# Fitting a minibinder to a Sneathiella lipoprotein

This site posed a mixed chemical problem: aromatic rings, prolines and aliphatic side chains lay among acidic and basic groups, spread over strands, loops and helices. A binder had to cover nonpolar surface while accommodating charges that are costly to strip of water.

The target was an ABC-type transport auxiliary lipoprotein component domain-containing protein from Sneathiella, and the binder was a three-helix minibinder of 72 residues. All structures and binding changes described here were computed rather than measured.

Target sequence: MTLPSLRPIGRIFAILLLMAPSACGGLPGSAPTNFYILKTAVGLTADSGLSLAEGATVGIGPVQIPGYADRPQIVTFGSGAEINVSDFDHWAEPLSDAIKRVLTSNIATLIGAERVFAYPADFRPTKQSLQVAVNVIDITETGAGVARLTVRWHIKALYDNVVLARHAKTYESAATPGDYNSYANALSKLLGELSQDIAASLNGLNIS

Starting binder: LPDEQLSPAARRIKRLARERLAELEAEPGMDPEENVEYFFLMYLLWQIGRGKVMSVEEYERVREVFYRGAQQ

Here is the predicted structure of the unmutated complex.
Amino acid sequence: MTLPSLRPIGRIFAILLLMAPSACGGLPGSAPTNFYILKTAVGLTADSGLSLAEGATVGIGPVQIPGYADRPQIVTFGSGAEINVSDFDHWAEPLSDAIKRVLTSNIATLIGAERVFAYPADFRPTKQSLQVAVNVIDITETGAGVARLTVRWHIKALYDNVVLARHAKTYESAATPGDYNSYANALSKLLGELSQDIAASLNGLNIS
Amino acid sequence: LPDEQLSPAARRIKRLARERLAELEAEPGMDPEENVEYFFLMYLLWQIGRGKVMSVEEYERVREVFYRGAQQ
């Protein structure tokens, strides 16, 4: 019995079947690791002022992140060029996948889920097929209680591979230093703000 | 990490985790943010892909953290 079965435990998410001995999570040998997710924005609603041309669709991705952040351990900045890498606080999924999931979901809420897909998709693009590529330049907590997200994104017409728009913005929100739950929540908020800006940048495009 | 470089046990776990993840993603109304199993499988596949070998003790500790936080 080297590994537990993965099948039966998946059904327990919605049903609390057992009082697991939660007090046993800190056994000696190695310190327990905490896991964090990024979440979709709360309270987003479709905005009647945000519209795409009839028949237009939007592919979200790829999402690129800086190399220093591309690891399970949550990374924050220290002074100067120093970084902090937390051995005990991890992202629960690859950070680029988390950002793509959150952006895709947020934008689907803003402009209509039938309009939004994960890029790449296995279909022939039309003149109404758009791609939003996101390049995360920096994603960190500054060490001074500020979560920071610096991104560039561009919008491309997939049919003829033409870049229609390029954008860059830095987003900031308060985060409690050393509190990774606070940091993950702050980043989730900033991704909500980015999603709104991406959706707005799509609304202003003239696709002929 | 290519499948050829994985141990037979790691390849089996990878296959089973991928199959279960596909089942979850196909369920009507599945929301990853409400499904602790989704994130546990994502983390497991991520570590396998990076070549991380988890001991039985480490696996059980990770699993306990994911499931303890979900519905408590």
């Amino acid at each position: 019995m080297t590994l537990p079965s993965l099948r039966p435990i998946g059904r327990i998410f919605a049903i609390l079947l057992l009082m697991a001995p939660s007090a046993c999570g800190g056994l000696p040998g190695s310190a327990p690791t905490n896991f964090y997710i990024l979440k979709t924005a709360v309270g987003l609603t479709a905005d009647s002022g945000l519209s795409l041309a009839e028949g237009a669709t939007v592919g979200i991705g790829p999402v690129q992140i800086p190399g220093y952040a591309d690891r399970p351990q949550i990374v924050t900045f220290g002074s100067g060029a120093e970084i902090n890498v937390s051995d005990f606080d991890h992202w629960a999924e690859p950070l680029s996948d988390a950002i793509k999931r959150v952006l895709t979901s947020n934008i689907a809420t803003l402009i209509g889920a039938e309009r939004v897909f994960a890029y790449p998709a296995d279909f022939r693009p039309t003149k109404q097929s758009l791609q939003v590529a996101v390049n995360v330049i920096d994603i960190t907590e500054t060490g001074a209680g500020v979560a920071r997200l610096t991104v560039r994104w561009h919008i491309k017409a997939l049919y003829d591979n033409v870049v229609l728009a390029r954008h860059a913005k830095t987003y900031e929100s308060a985060a409690t230093p050393g509190d990774y739950n606070s940091y993950a929540n702050a980043l989730s908020k900033l991704l909500g703000e980015l999603s709104q800006d991406i959706a707005a940048s799509l609304n202003g495009l003239n696709i002929s | 990490l290519p499948d050829e470089q994985l141990s037979p046990a790691a390849r089996r776990i990878k296959r089973l985790a991928r199959e279960r993840l596909a089942e979850l993603e196909a369920e009507p109304g599945m929301d990853p943010e409400e499904n602790v199993e989704y994130f546990f499988l994502m983390y497991l596949l991520w570590q396998i892909g990076r070549g991380k070998v988890m001991s039985v003790e480490e696996y059980e500790r990770v699993r306990e953290v994911f499931y303890r936080g979900a519905q408590q």

Each variant was built from and compared with the reference, meaning the best design up to that point.

## The binder's N-terminus and the surface around target F35 and T40

Where D3E was made, the binder's predicted affinity fell sharply. Binder D3 sat in the N-terminal loop with no stable target contact, and the variant could not be placed reliably on the target. The contacts did not explain why one extra methylene cost so much.

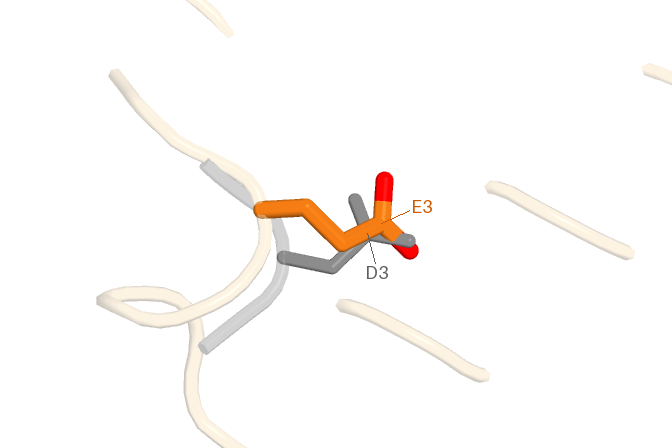
Binder D3E is overlaid on the earlier pose, with the old side chain gray and the new one orange; target residues, blue in these close-ups, are too distant to appear. In every panel, a dashed line is a polar contact in that particular model; the description keeps to bonds found in a majority of the models.

The E33D+R61E+F66P variant was assessed next, and its modelled binding was far weaker than the reference's. Binder E33, in a loop, had lain against target K39 and T40, hydrogen-bonded to T40 and formed a salt bridge with R101. In helix 3, binder R61 had hydrogen-bonded to the backbone of target L27, while binder F66 covered target F35 and A92. No dependable pose remained. A shorter acid, a reversed charge or a helix-breaking proline could each have been responsible.

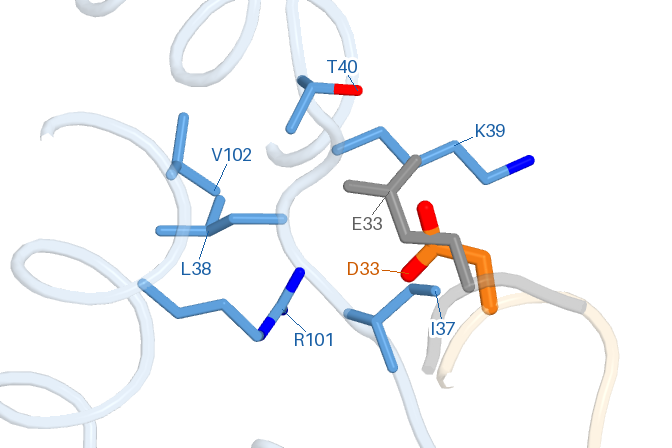
Binder E33D is overlaid on the earlier pose beside target I37, K39, T40 and R101.

Predicted binding after E33A+Y43Q+R68K deteriorated greatly. Alanine could not supply the polar contacts of binder E33. Binder Y43, in helix 2, had rested against target F35 and A92, with hydrogen bonds to H90 and, backbone to backbone, to A92. Binder R68 had no regular partner. The variant's placement was uncertain, and the loss could not be assigned to one substitution.

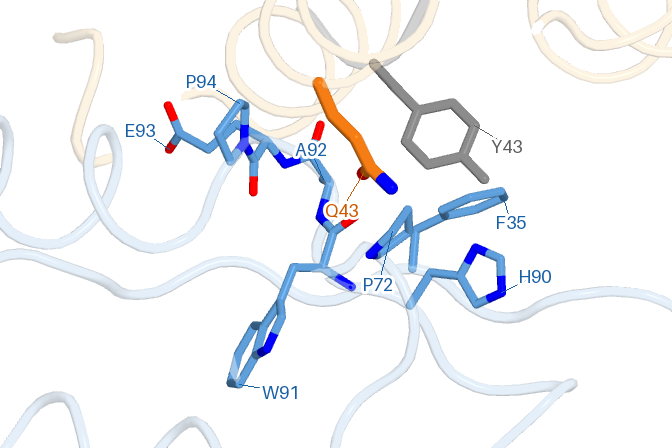
Binder Y43Q is overlaid on the earlier pose near target F35, H90 and A92.

With V62I, computed affinity dropped steeply. Binder V62, in helix 3, had touched target F35, and the isoleucine variant found no convincing pose. The larger side chain may have fitted poorly, although no clash was established. The starting design remained the reference.

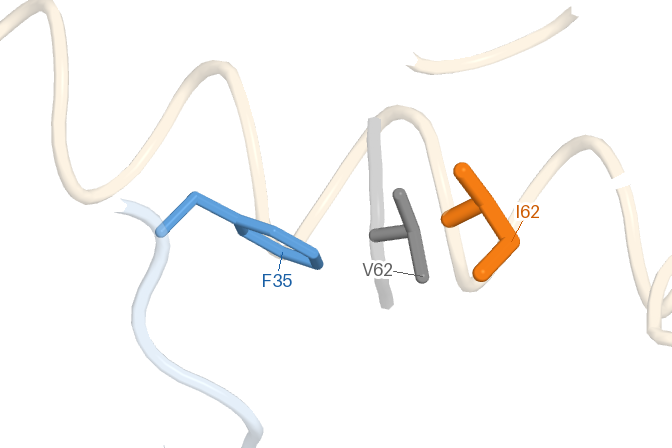
Binder V62I is overlaid on the earlier pose next to target F35.

## Target E93 and the binder's N-terminal half

The M42K variant was predicted to bind more strongly than the reference. Binder M42, in helix 2, had leaned on target E93 without answering its charge. Lysine kept that contact and added salt bridges to target E93 and D97. Its long hydrocarbon stem probably stood in for methionine while its positive tip suited the acidic patch. M42K was carried forward.

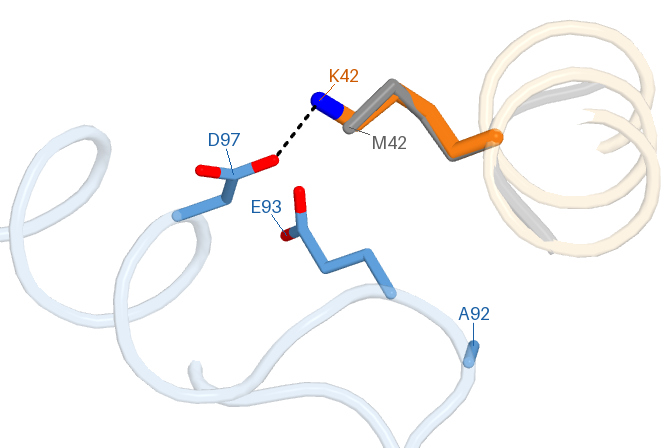
Binder M42K appears with target A92, E93 and D97, with the old binder overlaid on the new pose.

Modelled binding after D3E, now made alongside K42, worsened greatly. Binder D3 again had no lasting target contact to lose, and the glutamate variant again lacked a reliable pose, leaving the result unexplained.

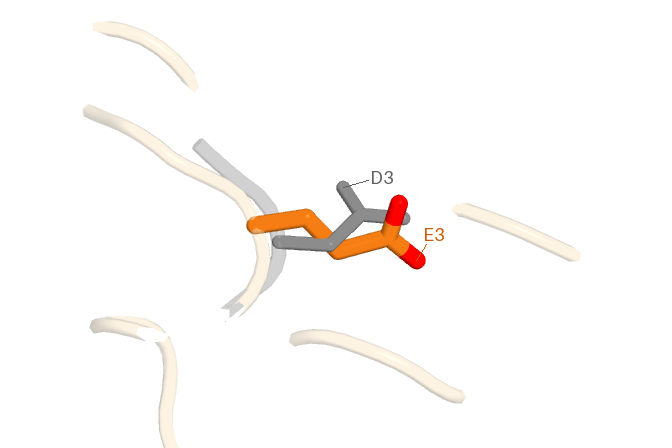
Binder D3E is shown with no target residue near enough to draw.

Where L1M+L16E+N35S was introduced, predicted affinity climbed. Binder loop positions 1 and 35 had no persistent target contact before or after. In helix 1, binder L16 had touched target I15; glutamate gave up that nonpolar contact, and the pose shifted. These contacts did not account for the gain, and no substitution could be credited alone. All three joined M42K in the reference.

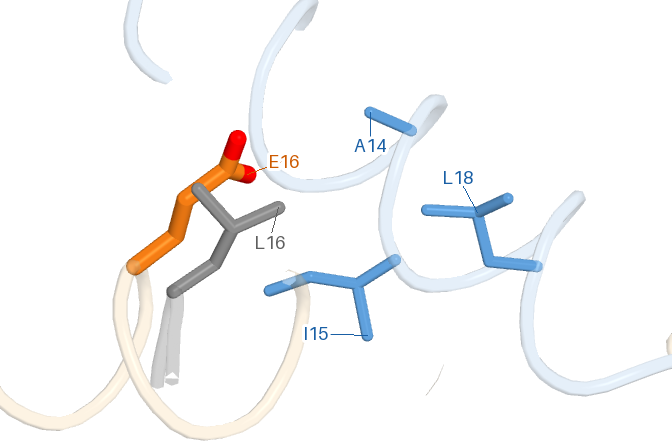
Binder L16E is shown near target A14, I15 and L18.

## The aromatic residues of binder helices 2 and 3

The F39D variant had far weaker computed binding than the reference. The ring of binder F39 had nestled among target I37, A92, E93 and R101. With aspartate, the binder adopted a different pose, in which D39 touched target V163 and formed a salt bridge with R166. A small acid probably suited neither the original nonpolar surface nor nearby target E93, and an ion pair elsewhere did not compensate.

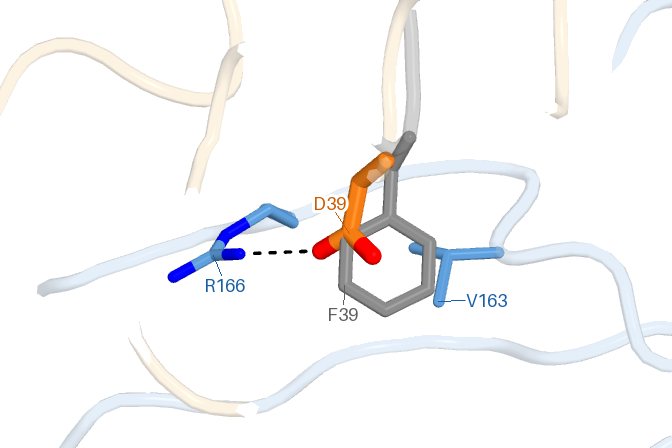
Binder F39D appears with target V163 and R166, with the old binder overlaid on the new pose.

Predicted binding after Y43Q alone deteriorated severely. The variant had no trustworthy pose, and this time the substitution was isolated. Glutamine can form hydrogen bonds, but it probably could not replace a ring that covered target F35 and A92 while presenting a hydroxyl toward H90.

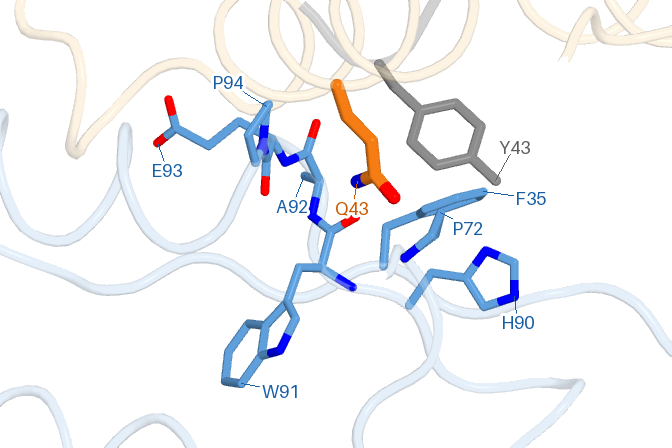
Binder Y43Q is overlaid on the earlier pose among target F35, H90, W91 and A92.

With Y59R, modelled affinity fell a long way. In this reference, binder Y59 in helix 3 lay against target I15. Arginine made no consistent contact, and the pose moved. A charged side chain was plausibly a poor partner for isoleucine, though an earlier variant had improved despite losing a contact with the same residue.

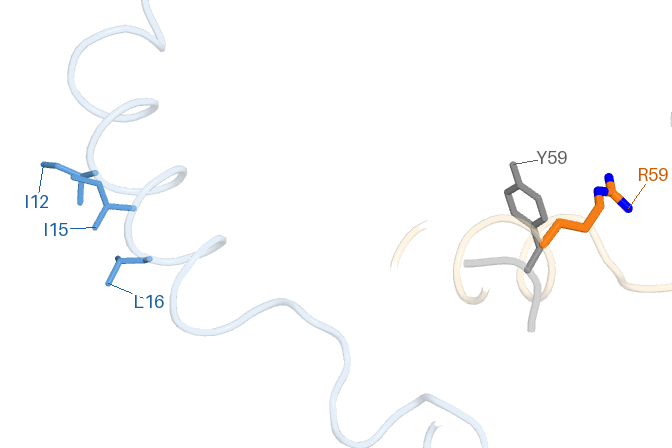
Binder Y59R is shown near target I12, I15 and L16.

For the F39Y variant, expected binding was much weaker than for the reference. Tyrosine retained contact with target I37, A92 and E93 and gained a hydrogen bond to R101. However, the pose shifted, binder Y43 lost its backbone hydrogen bond with target A92, and binder V62 left target F35. Accommodating the hydroxyl apparently cost more elsewhere than the new bond returned.

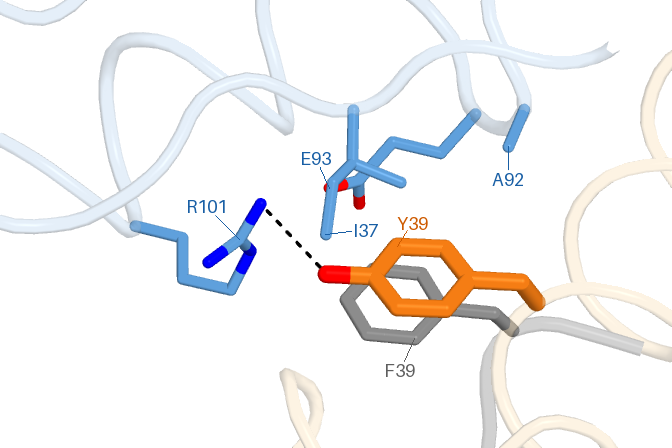
Binder F39Y is shown among target I37, A92, E93 and R101.

## The rim and center of the interface

Computed binding after E33R+Y59F+R63K declined sharply. Arginine replaced binder E33 beside positively charged target K39 and R101, suggesting repulsion. Binder Y59, the neighbor of target I15, lost its hydroxyl, while binder R63 had no stable contact. The variant could not be positioned with confidence, and the three effects were inseparable.

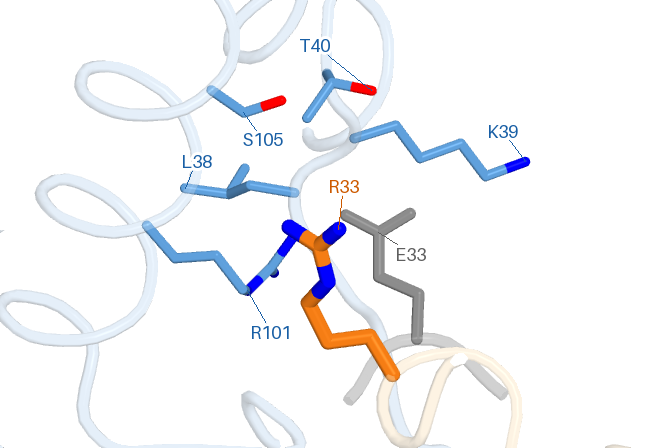
Binder E33R is shown near target K39, T40, R101 and S105.

Where R20L was made, predicted affinity fell. Binder R20, in helix 1, had begun near the like-charged target R11 but had no regular contact in the current reference. Leucine touched target R11, and the pose shifted, bringing binder E16, E37 and F40 against target L18, P8 and I12, respectively. The added contacts did not explain the decline, but they showed that touching more of the target need not help.

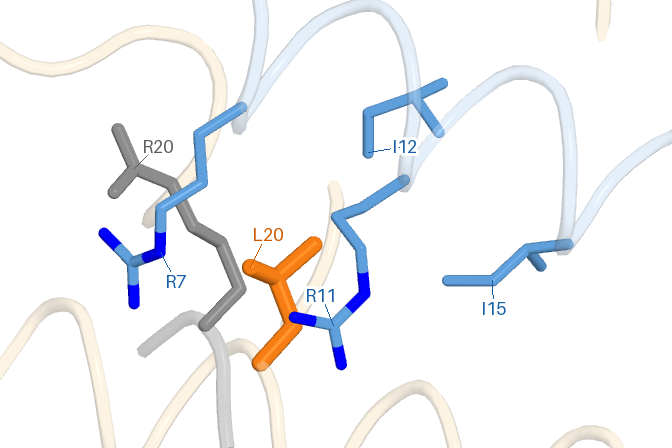
Binder R20L is shown near target R7, R11, I12 and I15.

The I13L+Y43L+V62L variant was modelled as binding far more weakly than the reference. Binder I13 in helix 1 had touched target I15, binder Y43 and V62 had shared target F35, and no reliable pose survived. Losing the tyrosine's ring and hydroxyl was a plausible cause, given Y43Q, but the other substitutions could also have contributed.

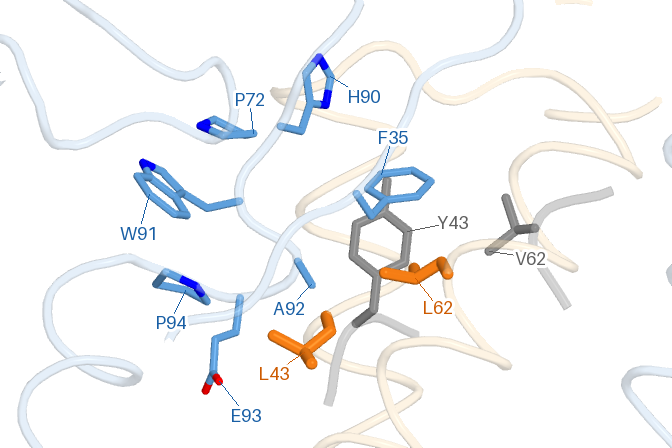
Binder Y43L+V62L is shown with target F35, H90, W91 and A92.

Predicted binding after F39N deteriorated greatly. The variant had no well-defined placement. Because asparagine is neutral, charge alone could not explain the sensitivity of binder position 39. Together, aspartate, tyrosine and asparagine suggested that the surface around target I37 and A92 preferred a wholly nonpolar ring.

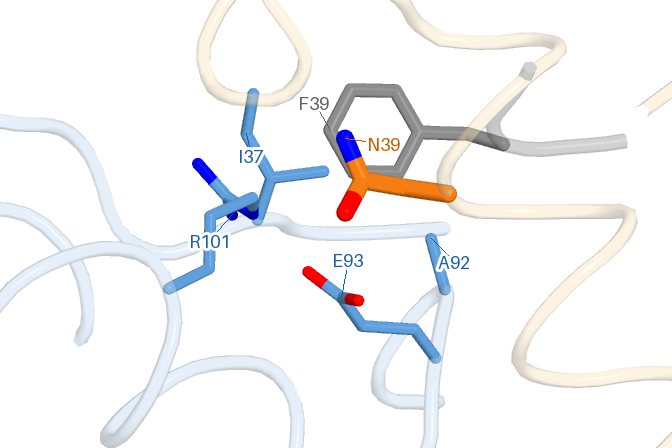
Binder F39N is overlaid on the earlier pose among target I37, A92, E93 and R101.

With M54Q, computed affinity rose. Binder M54, in the loop between helices 2 and 3, had only grazed target M19, and glutamine made no lasting contact. The pose shifted, and binder V62 lost contact with target F35. A polar side chain may have suited this loop better, but the contacts left the gain unexplained. M54Q was carried forward.

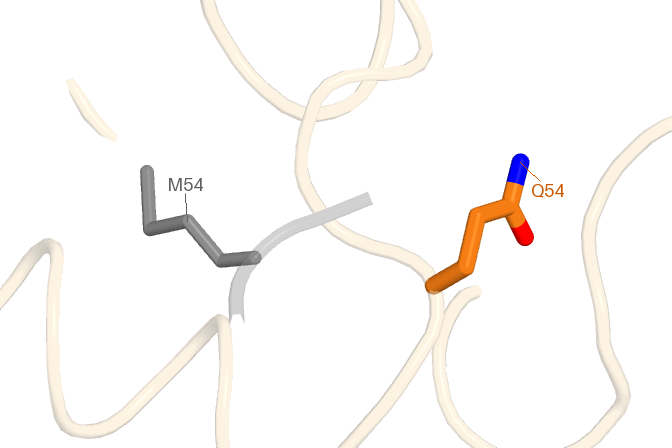
Binder M54Q is shown with the old binder overlaid on the new pose and no target residue close enough to draw.

## The interface as a whole

The best design carried L1M+L16E+N35S+M42K+M54Q. Its predicted binding was far stronger than that of the starting design, and its interface was modelled with confidence.

Final binder: MPDEQLSPAARRIKREARERLAELEAEPGMDPEESVEYFFLKYLLWQIGRGKVQSVEEYERVREVFYRGAQQ

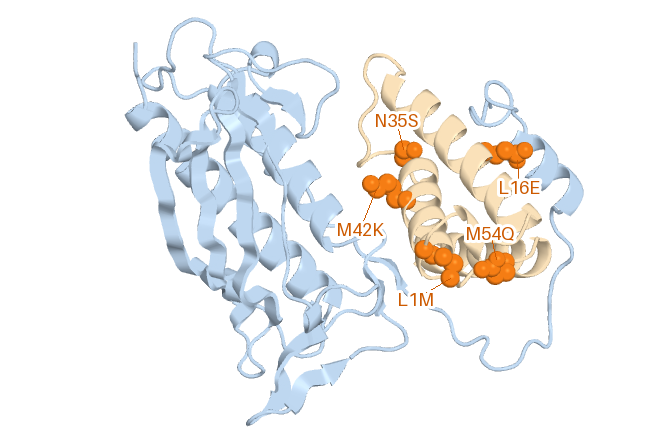
The final complex shows the target in pale blue and the binder in pale orange, with side chains that differ from the start as orange spheres.

The predictions favored an aromatic face on binder helix 2, with phenylalanine at 39 against target I37 and A92, and tyrosine at 43 against target F35 and H90. Complementary charges accompanied it. Lysine at binder position 42 paired with target E93 and D97, and glutamate at 33 engaged target T40 and R101, although that position was only changed in combinations.

The final model also placed binder W46 against target R71, P72, W91, E93 and P94, binder R50 against target P72, binder P32 and Y38 against target R101, and binder V65 and F66 against target F35. None of these binder residues was tested alone. Away from the steady contacts, glutamine was preferred to methionine at binder position 54.

The predictions argued against shrinking binder F39 or making it polar, even by one hydroxyl, and against removing the ring of Y43. They also disfavored V62I, Y59R, R20L and, for no evident reason, D3E. Overall, they favored keeping the aromatic contacts intact while matching the target's charges beside them.